# Minibinder swaps against a bacterial PTS EIIB type-4 domain-containing protein

Target sequence: MLNLFLTRVDNRLVHGQVLEGWVPRLGVRTIYVADEALYEDDFNRTILEAMGQGVIKIIVITPANLAKTITSEAAGKFAVLFRDIKSVVEAFQAGFALRELNLGNIHPKPGATRLTDSVYVDANDIAGLRLLLANGVRIEARALPTEPGVEVTGGLLEG

Starting binder: GGHRVIIDKPINRRELVLFSELAHEIRDADDEADETVYRLDNVTATYRRDPDGTKTFTLRVHED

Predicted starting complex, target first:
Amino acid sequence: MLNLFLTRVDNRLVHGQVLEGWVPRLGVRTIYVADEALYEDDFNRTILEAMGQGVIKIIVITPANLAKTITSEAAGKFAVLFRDIKSVVEAFQAGFALRELNLGNIHPKPGATRLTDSVYVDANDIAGLRLLLANGVRIEARALPTEPGVEVTGGLLEG
Amino acid sequence: GGHRVIIDKPINRRELVLFSELAHEIRDADDEADETVYRLDNVTATYRRDPDGTKTFTLRVHED
Repeated sequence: MLNLFLTRVDNRLVHGQVLEGWVPRLGVRTIYVADEALYEDDFNRTILEAMGQGVIKIIVITPANLAKTITSEAAGKFAVLFRDIKSVVEAFQAGFALRELNLGNIHPKPGATRLTDSVYVDANDIAGLRLLLANGVRIEARALPTEPGVEVTGGLLEG
Repeated sequence: GGHRVIIDKPINRRELVLFSELAHEIRDADDEADETVYRLDNVTATYRRDPDGTKTFTLRVHED
């Protein structure tokens, strides 16, 4: 995707690191939030989309519909946000042309291994990341654009 | 229940950051509260839950 400038996993979806860090630096004008639970939550979905008016276009969709939607509708620079790695894999398997993935914030949970200060992954996350790596996706853990990134390789996931 | 979202005027980027974080926190909060009000400068965000389960979000920008 020529106009896709960021694909990011962030358990909080849209928040300050995205809106004040990444969006201005990359010149992104549209954020697609690909999250099944938020899509089904009509109240909170409507709030988020409406609050963006005049600042940035926010569109909530399901991971399964992401590829179809961005192919037909996306114009200008855009970003995609996922809540978790499971949703990334769902979108990828539904045809989302994913080449690079940013891991921004994945919070600690039982059984998770710390990859960085802001990224914790459990066995299911690791399986999803290995699938993406095996399909040529480049993965980097990086909370803010001003920070050095940590490349996520198969070797890193073994430790 | 039904839902209503009322935003009478656009907000700026700083307000979007602050209120998007508040909306996330309210989604995680206890649903027992009938009304929650947040204020930043001249912007007021109100989350209200009626006895019938209807949820209303109102965001108002007060010019004066």

Nothing was measured: all structures and outcomes here are computed predictions.

## 1. A23W

Binder A23, in the helix, only grazed target M51. By prediction, the A23W mutant should bind more tightly than the starting design, and it became the baseline.

W23 hydrogen-bonded to target N44 and lay against I47, L48 and M51, while binder H24 gained hydrogen bonds to the target backbone at R12 and V14. The indole probably filled hydrophobic space that alanine had left empty.

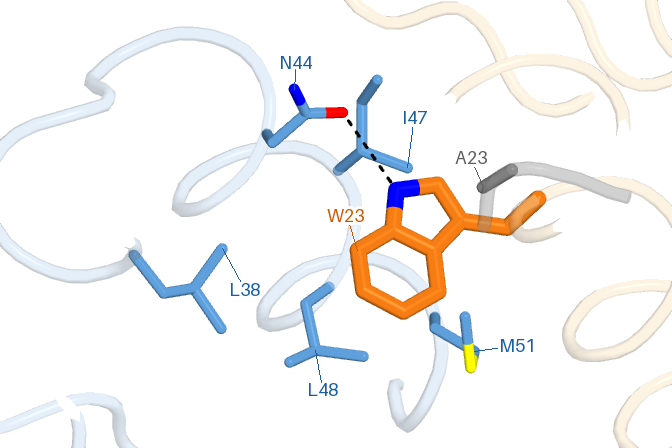
A23W, with the old side chain gray, the new one orange, and target L38, N44, I47, L48 and M51 blue. Only one of the repeated predictions is pictured each time, with dashes for its possible hydrogen bonds; some don't hold up in repeat predictions, and the text doesn't count them.

## 2. L16Y, F19Y, E21D

In the binder helix, L16 touched target L19, M51 and V55, F19 touched target I47 and M51, and E21 formed a salt bridge with target R12. Predicted binding after the three swaps: greatly reduced.

D21 kept the bridge and Y16 reached target L48 and G52, but binder W23 lost target L48 and M51. The tyrosines may have crowded the tryptophan, although no swap was tested alone.

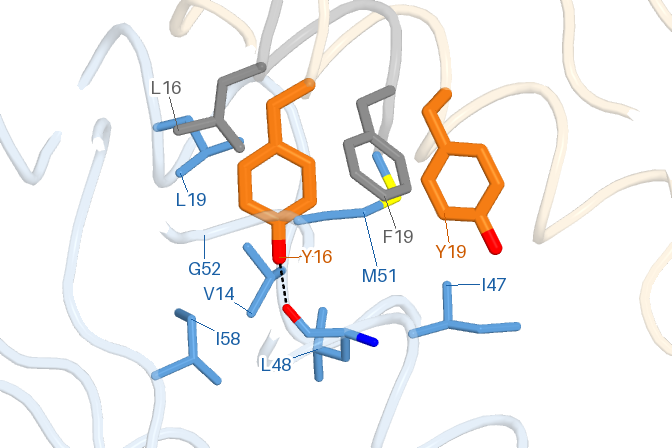
L16Y and F19Y near target L19, I47, L48, M51 and G52.

## 3. V17D

Binder V17, in the helix, rested against target L19 and E20. With V17D included, the binder was expected to underperform the baseline.

D17 lost target L19 and placed its negative charge beside E20, probably trading a hydrophobic contact for repulsion.

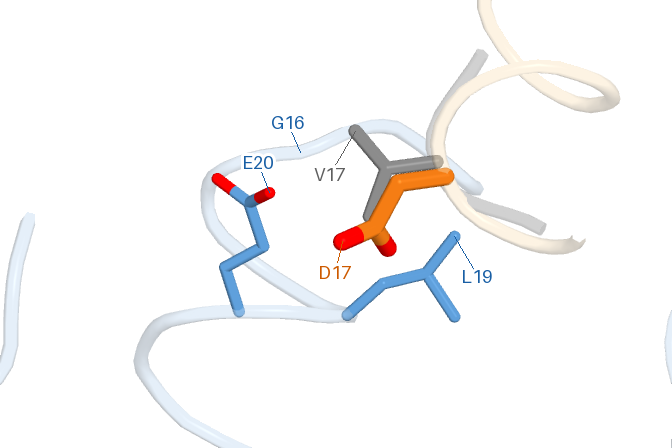
V17D beside target G16, L19 and E20.

## 4. K55R

Binder K55, on strand 4, lay against target F43. K55R left predicted affinity as it was.

R55 kept that contact, presumably because both side chains offer the ring a long aliphatic stretch.

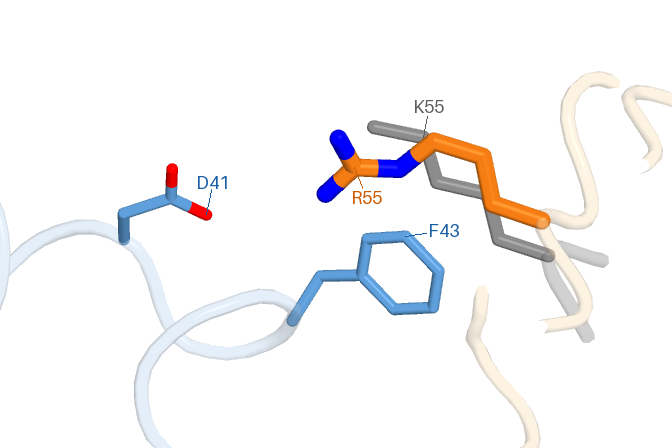
K55R with target D41 and F43.

## 5. I11L

Binder I11, in a loop, brushed target M51 and V55. Modelled binding after I11L was on par with the baseline, which was retained.

L11 only skimmed target V55, so this peripheral position probably contributed little.

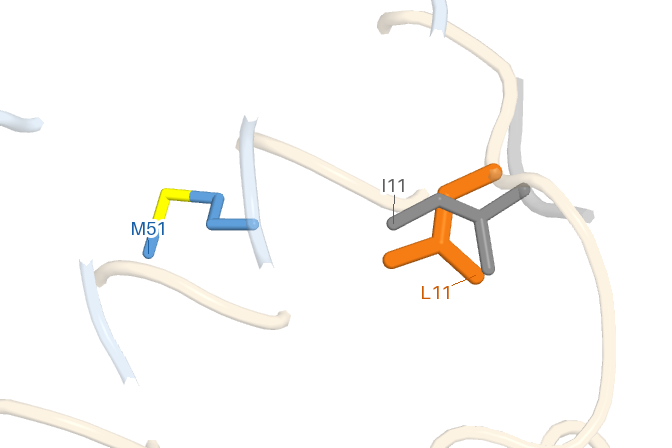
I11L near target M51.

## 6. F19Y, E21P, K55E

Binder F19 touched target I47 and M51, binder E21 paired with target R12, and binder K55 met target F43. According to the model, the triple mutant should bind far less tightly than the baseline.

It could not be placed reliably on the target, so its contacts were unknown. Proline cannot form the salt bridge and may have distorted the helix, but the other swaps could also have contributed.

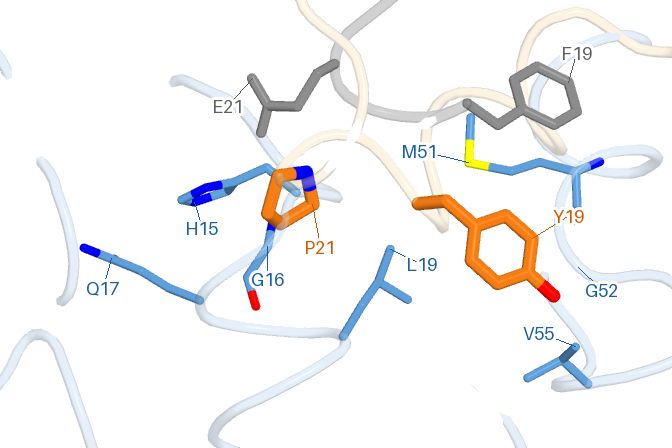
F19Y and E21P laid onto the baseline's pose, near target H15, G16, L19 and M51.

## 7. F19W

Binder F19 sat against I47 and M51 on a target helix. Computed binding after F19W: unchanged, and the swap was not kept.

W19 covered target I47, L48 and M51, while binder W23 lost I47 and M51. The tryptophans seemed to compete for one patch, offsetting any gain.

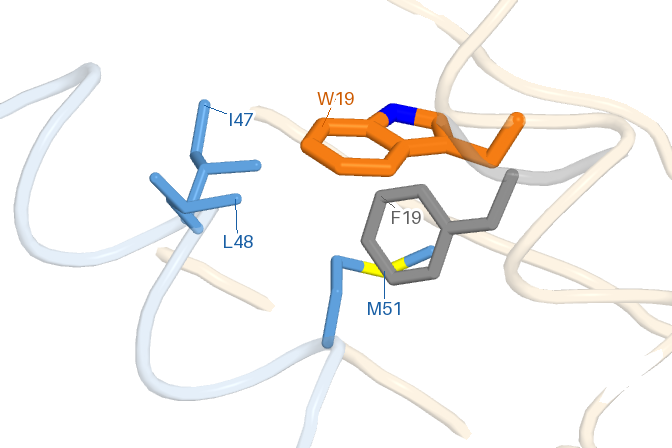
F19W against target I47, L48 and M51.

## 8. R4S

Binder R4, on strand 1, scarcely reached target F43. With R4S included, the binder was predicted to track the baseline closely, and R4 stayed.

S4 was similarly marginal, suggesting that this side chain lay outside the working interface.

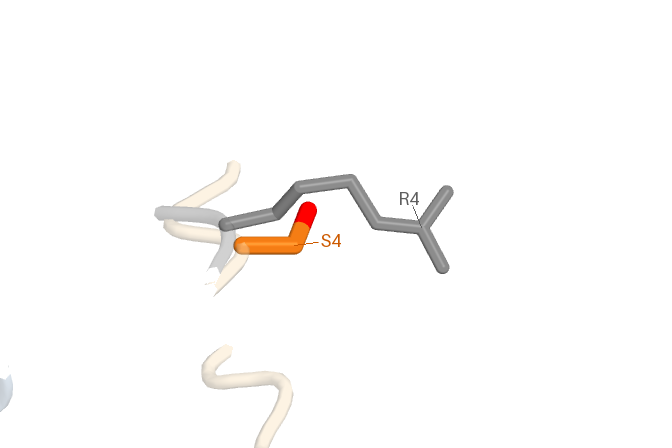
R4S, with no target residue near enough to draw.

## 9. K55P

Binder K55 leaned on target F43 from strand 4. K55P weakened predicted affinity.

P55 still touched F43, but binder F19 lost target I47. Proline lacks a backbone NH and may have disturbed strand pairing, which arginine would have preserved.

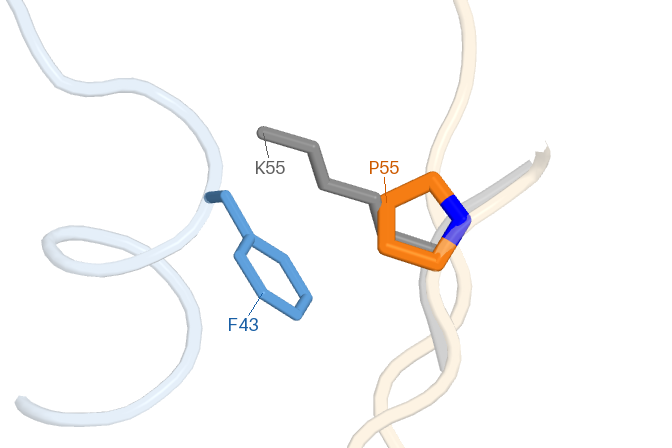
K55P beside target F43.

## 10. R13L, E21A, H24Y

In the binder helix, R13 hydrogen-bonded to the backbone of target L19 and touched P24 and V55. Binder E21 paired with target R12, and binder H24 bonded to the target backbone at R12 and V14. Modelled binding after the swaps was worse than the baseline's.

L13 touched target L19 and V55, Y24 touched target R12, and A21 made no lasting contact. Losing the hydrogen bonds and salt bridge probably hurt, though their separate costs were unresolved.

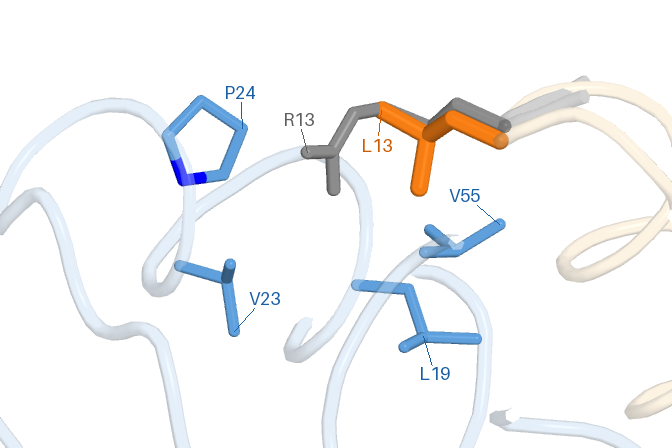
R13L among target L19, V23, P24 and V55.

## 11. R13L, W23G, Y47R

Binder R13 bonded to the backbone of target L19, binder W23 engaged target N44, I47, L48 and M51, and binder Y47, on strand 3, touched target F43. By prediction, this mutant should bind less tightly than the baseline.

L13 kept only target V55, and G23 had no stable contact. R47 retained target F43 and bonded to N44, apparently too little to compensate. The result fitted a role for W23 without isolating it.

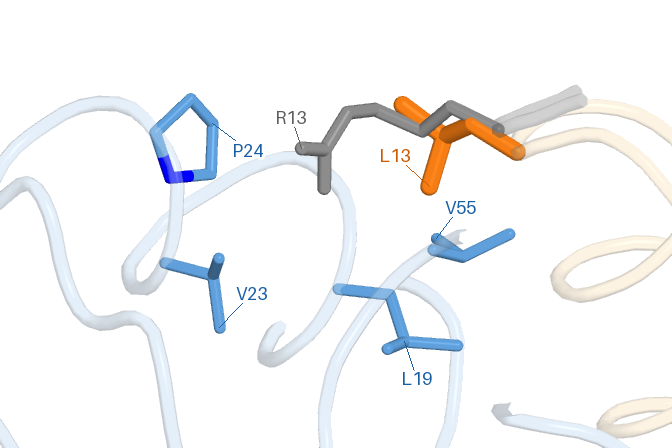
R13L with target L19, V23, P24 and V55.

## 12. L16M, D30Q, F57M

Binder L16 touched target L19, M51 and V55, while D30, further along the binder helix, had no steady partner. Binder F57, on strand 4, met target F43 and I47. Predicted binding after the swaps: improved, making this mutant the baseline.

M16 additionally reached target G52, I56 and I58, M57 kept target F43 and I47, and Q30 remained unengaged. Methionine's reach at 16 or the removal of charge at 30 might have helped, but this mutant could not distinguish them.

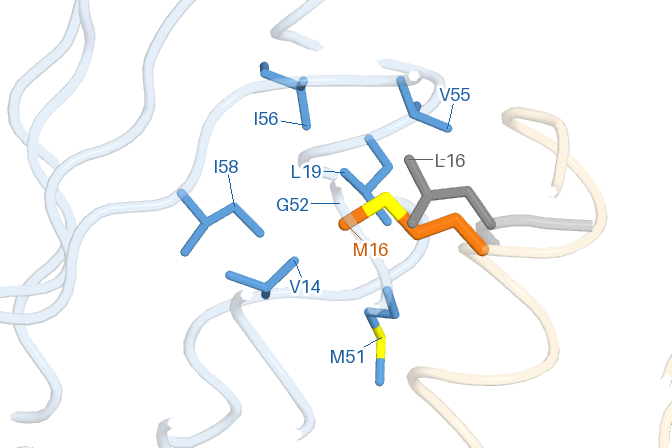
L16M among target L19, M51, G52, V55, I56 and I58.

## 13. I11L

Binder I11 now rested on target M51. With I11L included, the binder was expected to match the baseline, and I11 stayed.

L11 only brushed target M51, G54 and V55, and other contacts shifted both ways. The loop again seemed indifferent to the choice of isomer.

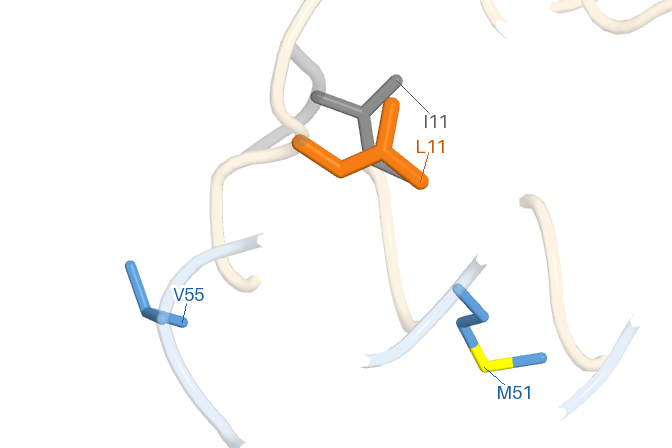
I11L near target M51 and V55.

## 14. M16L

Binder M16 contacted target L19, M51, G52, V55, I56 and I58. Reverting it to leucine left computed affinity as it was, so the baseline kept M16.

L16 lost target I56 and I58, suggesting that methionine's extra reach had added little in mutant 12.

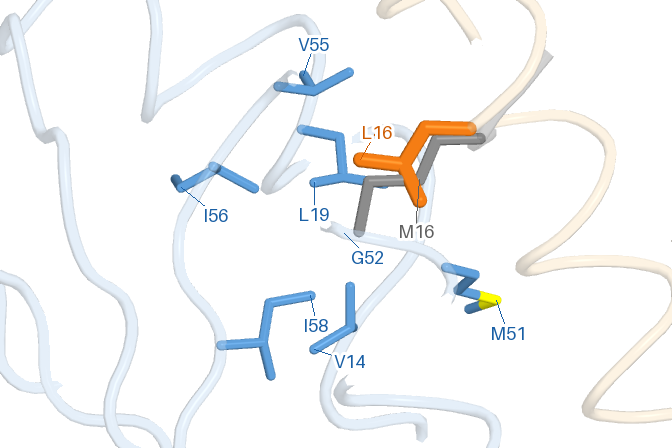
M16L among target L19, M51, V55, I56 and I58.

## 15. M57F

Binder M57 lay against target F43 and I47. Modelled binding after M57F was better than the baseline's, and the swap was carried forward.

F57 touched the same residues, while binder F19 regained target I47 and binder S20 regained target M51. The rigid ring probably fitted better. Together, the two reversions pointed indirectly to D30Q as the useful swap in mutant 12, although that mutant's contacts did not explain why.

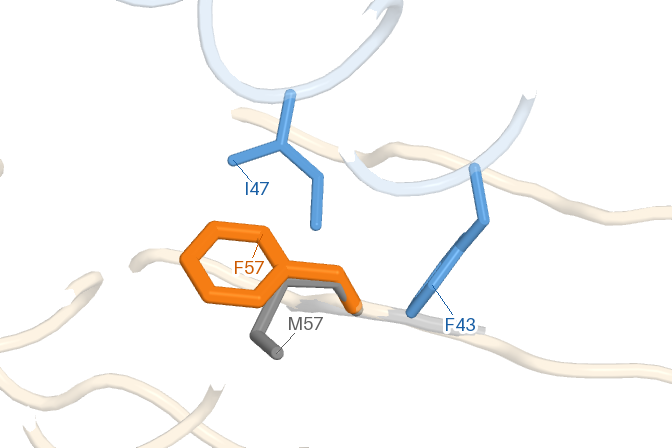
M57F against target F43 and I47.

## 16. F57I

The restored binder F57 covered target F43 and I47. According to the model, the F57I mutant should bind less tightly than the baseline.

I57 kept both partners, but the contacts just regained by binder F19 and S20 disappeared. Like methionine, isoleucine seemed to support the surrounding packing less well than phenylalanine.

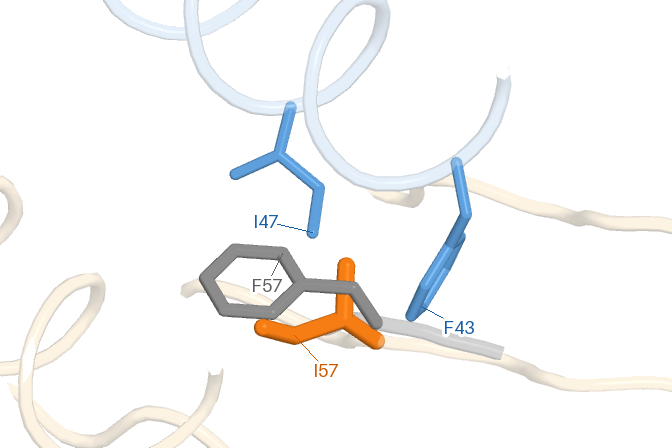
F57I against target F43 and I47.

## 17. H3F, M16L, F19A

Binder H3, on strand 1, hydrogen-bonded to target D42 and touched F43. Binder M16 contacted target L19, M51, G52, V55 and I56, and binder F19 met target I47 and M51. Predicted binding after the swaps: improved, and all three were kept.

F3 gave up the hydrogen bond but lay against target D42, F43 and T46. L16 lost target I56, and A19 only grazed target M51. Binder V5, I7 and W23 gained packing against target F43, M51 and N44, respectively. The new ring or the room freed at 19 may have let the binder settle closer, but neither was tested alone.

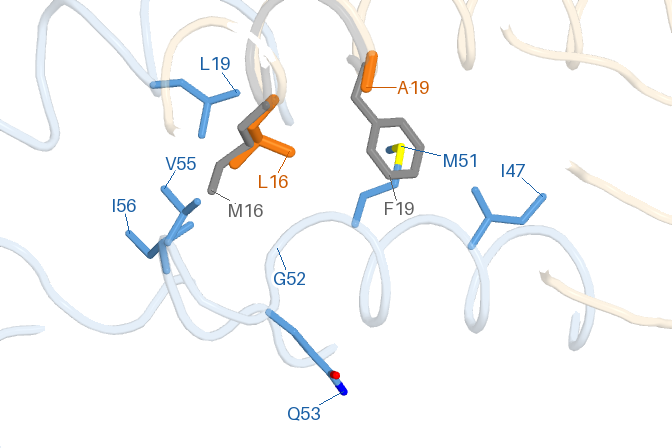
M16L and F19A near target L19, I47, M51, G52 and V55.

## What the target favored

Mutant 17 was the best overall, predicted to bind far better than the start and with a confidently modelled interface. It carried H3F, F19A, A23W and D30Q.

Final binder: GGFRVIIDKPINRRELVLASELWHEIRDAQDEADETVYRLDNVTATYRRDPDGTKTFTLRVHED

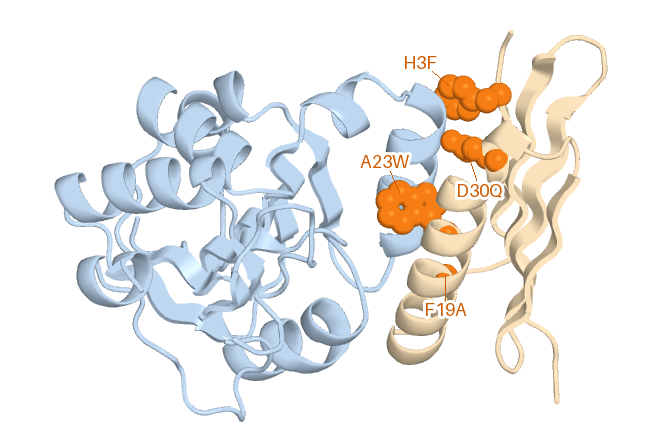
The final complex, with the target pale blue, the binder pale orange and side chains that differ from the start as orange spheres.

The predictions favored hydrophobic cover for the target helix bearing F43, T46, I47 and M51. Tryptophan at binder 23 and phenylalanine at 57 had the clearest support, with binder F3, V5, I7, Y47, K55 and L59 completing the surface. Near target L19, they favored leucine or methionine at binder 16 and valine over aspartate at 17.

Around this core, the favored design kept polar anchors: binder R13 and H24 bonded to the target backbone, binder E21 paired with target R12, and binder W23 and Q30 bonded to target N44. Binder positions 4 and 11 tolerated the swaps tried, and 19 did not need a large ring.

The predictions disfavored negative charge beside target E20, proline at binder 55, and methionine or isoleucine at 57. On the weaker evidence of combined swaps, they also disfavored tyrosines at binder 16 and 19, proline in the helix, and removal of the polar anchors.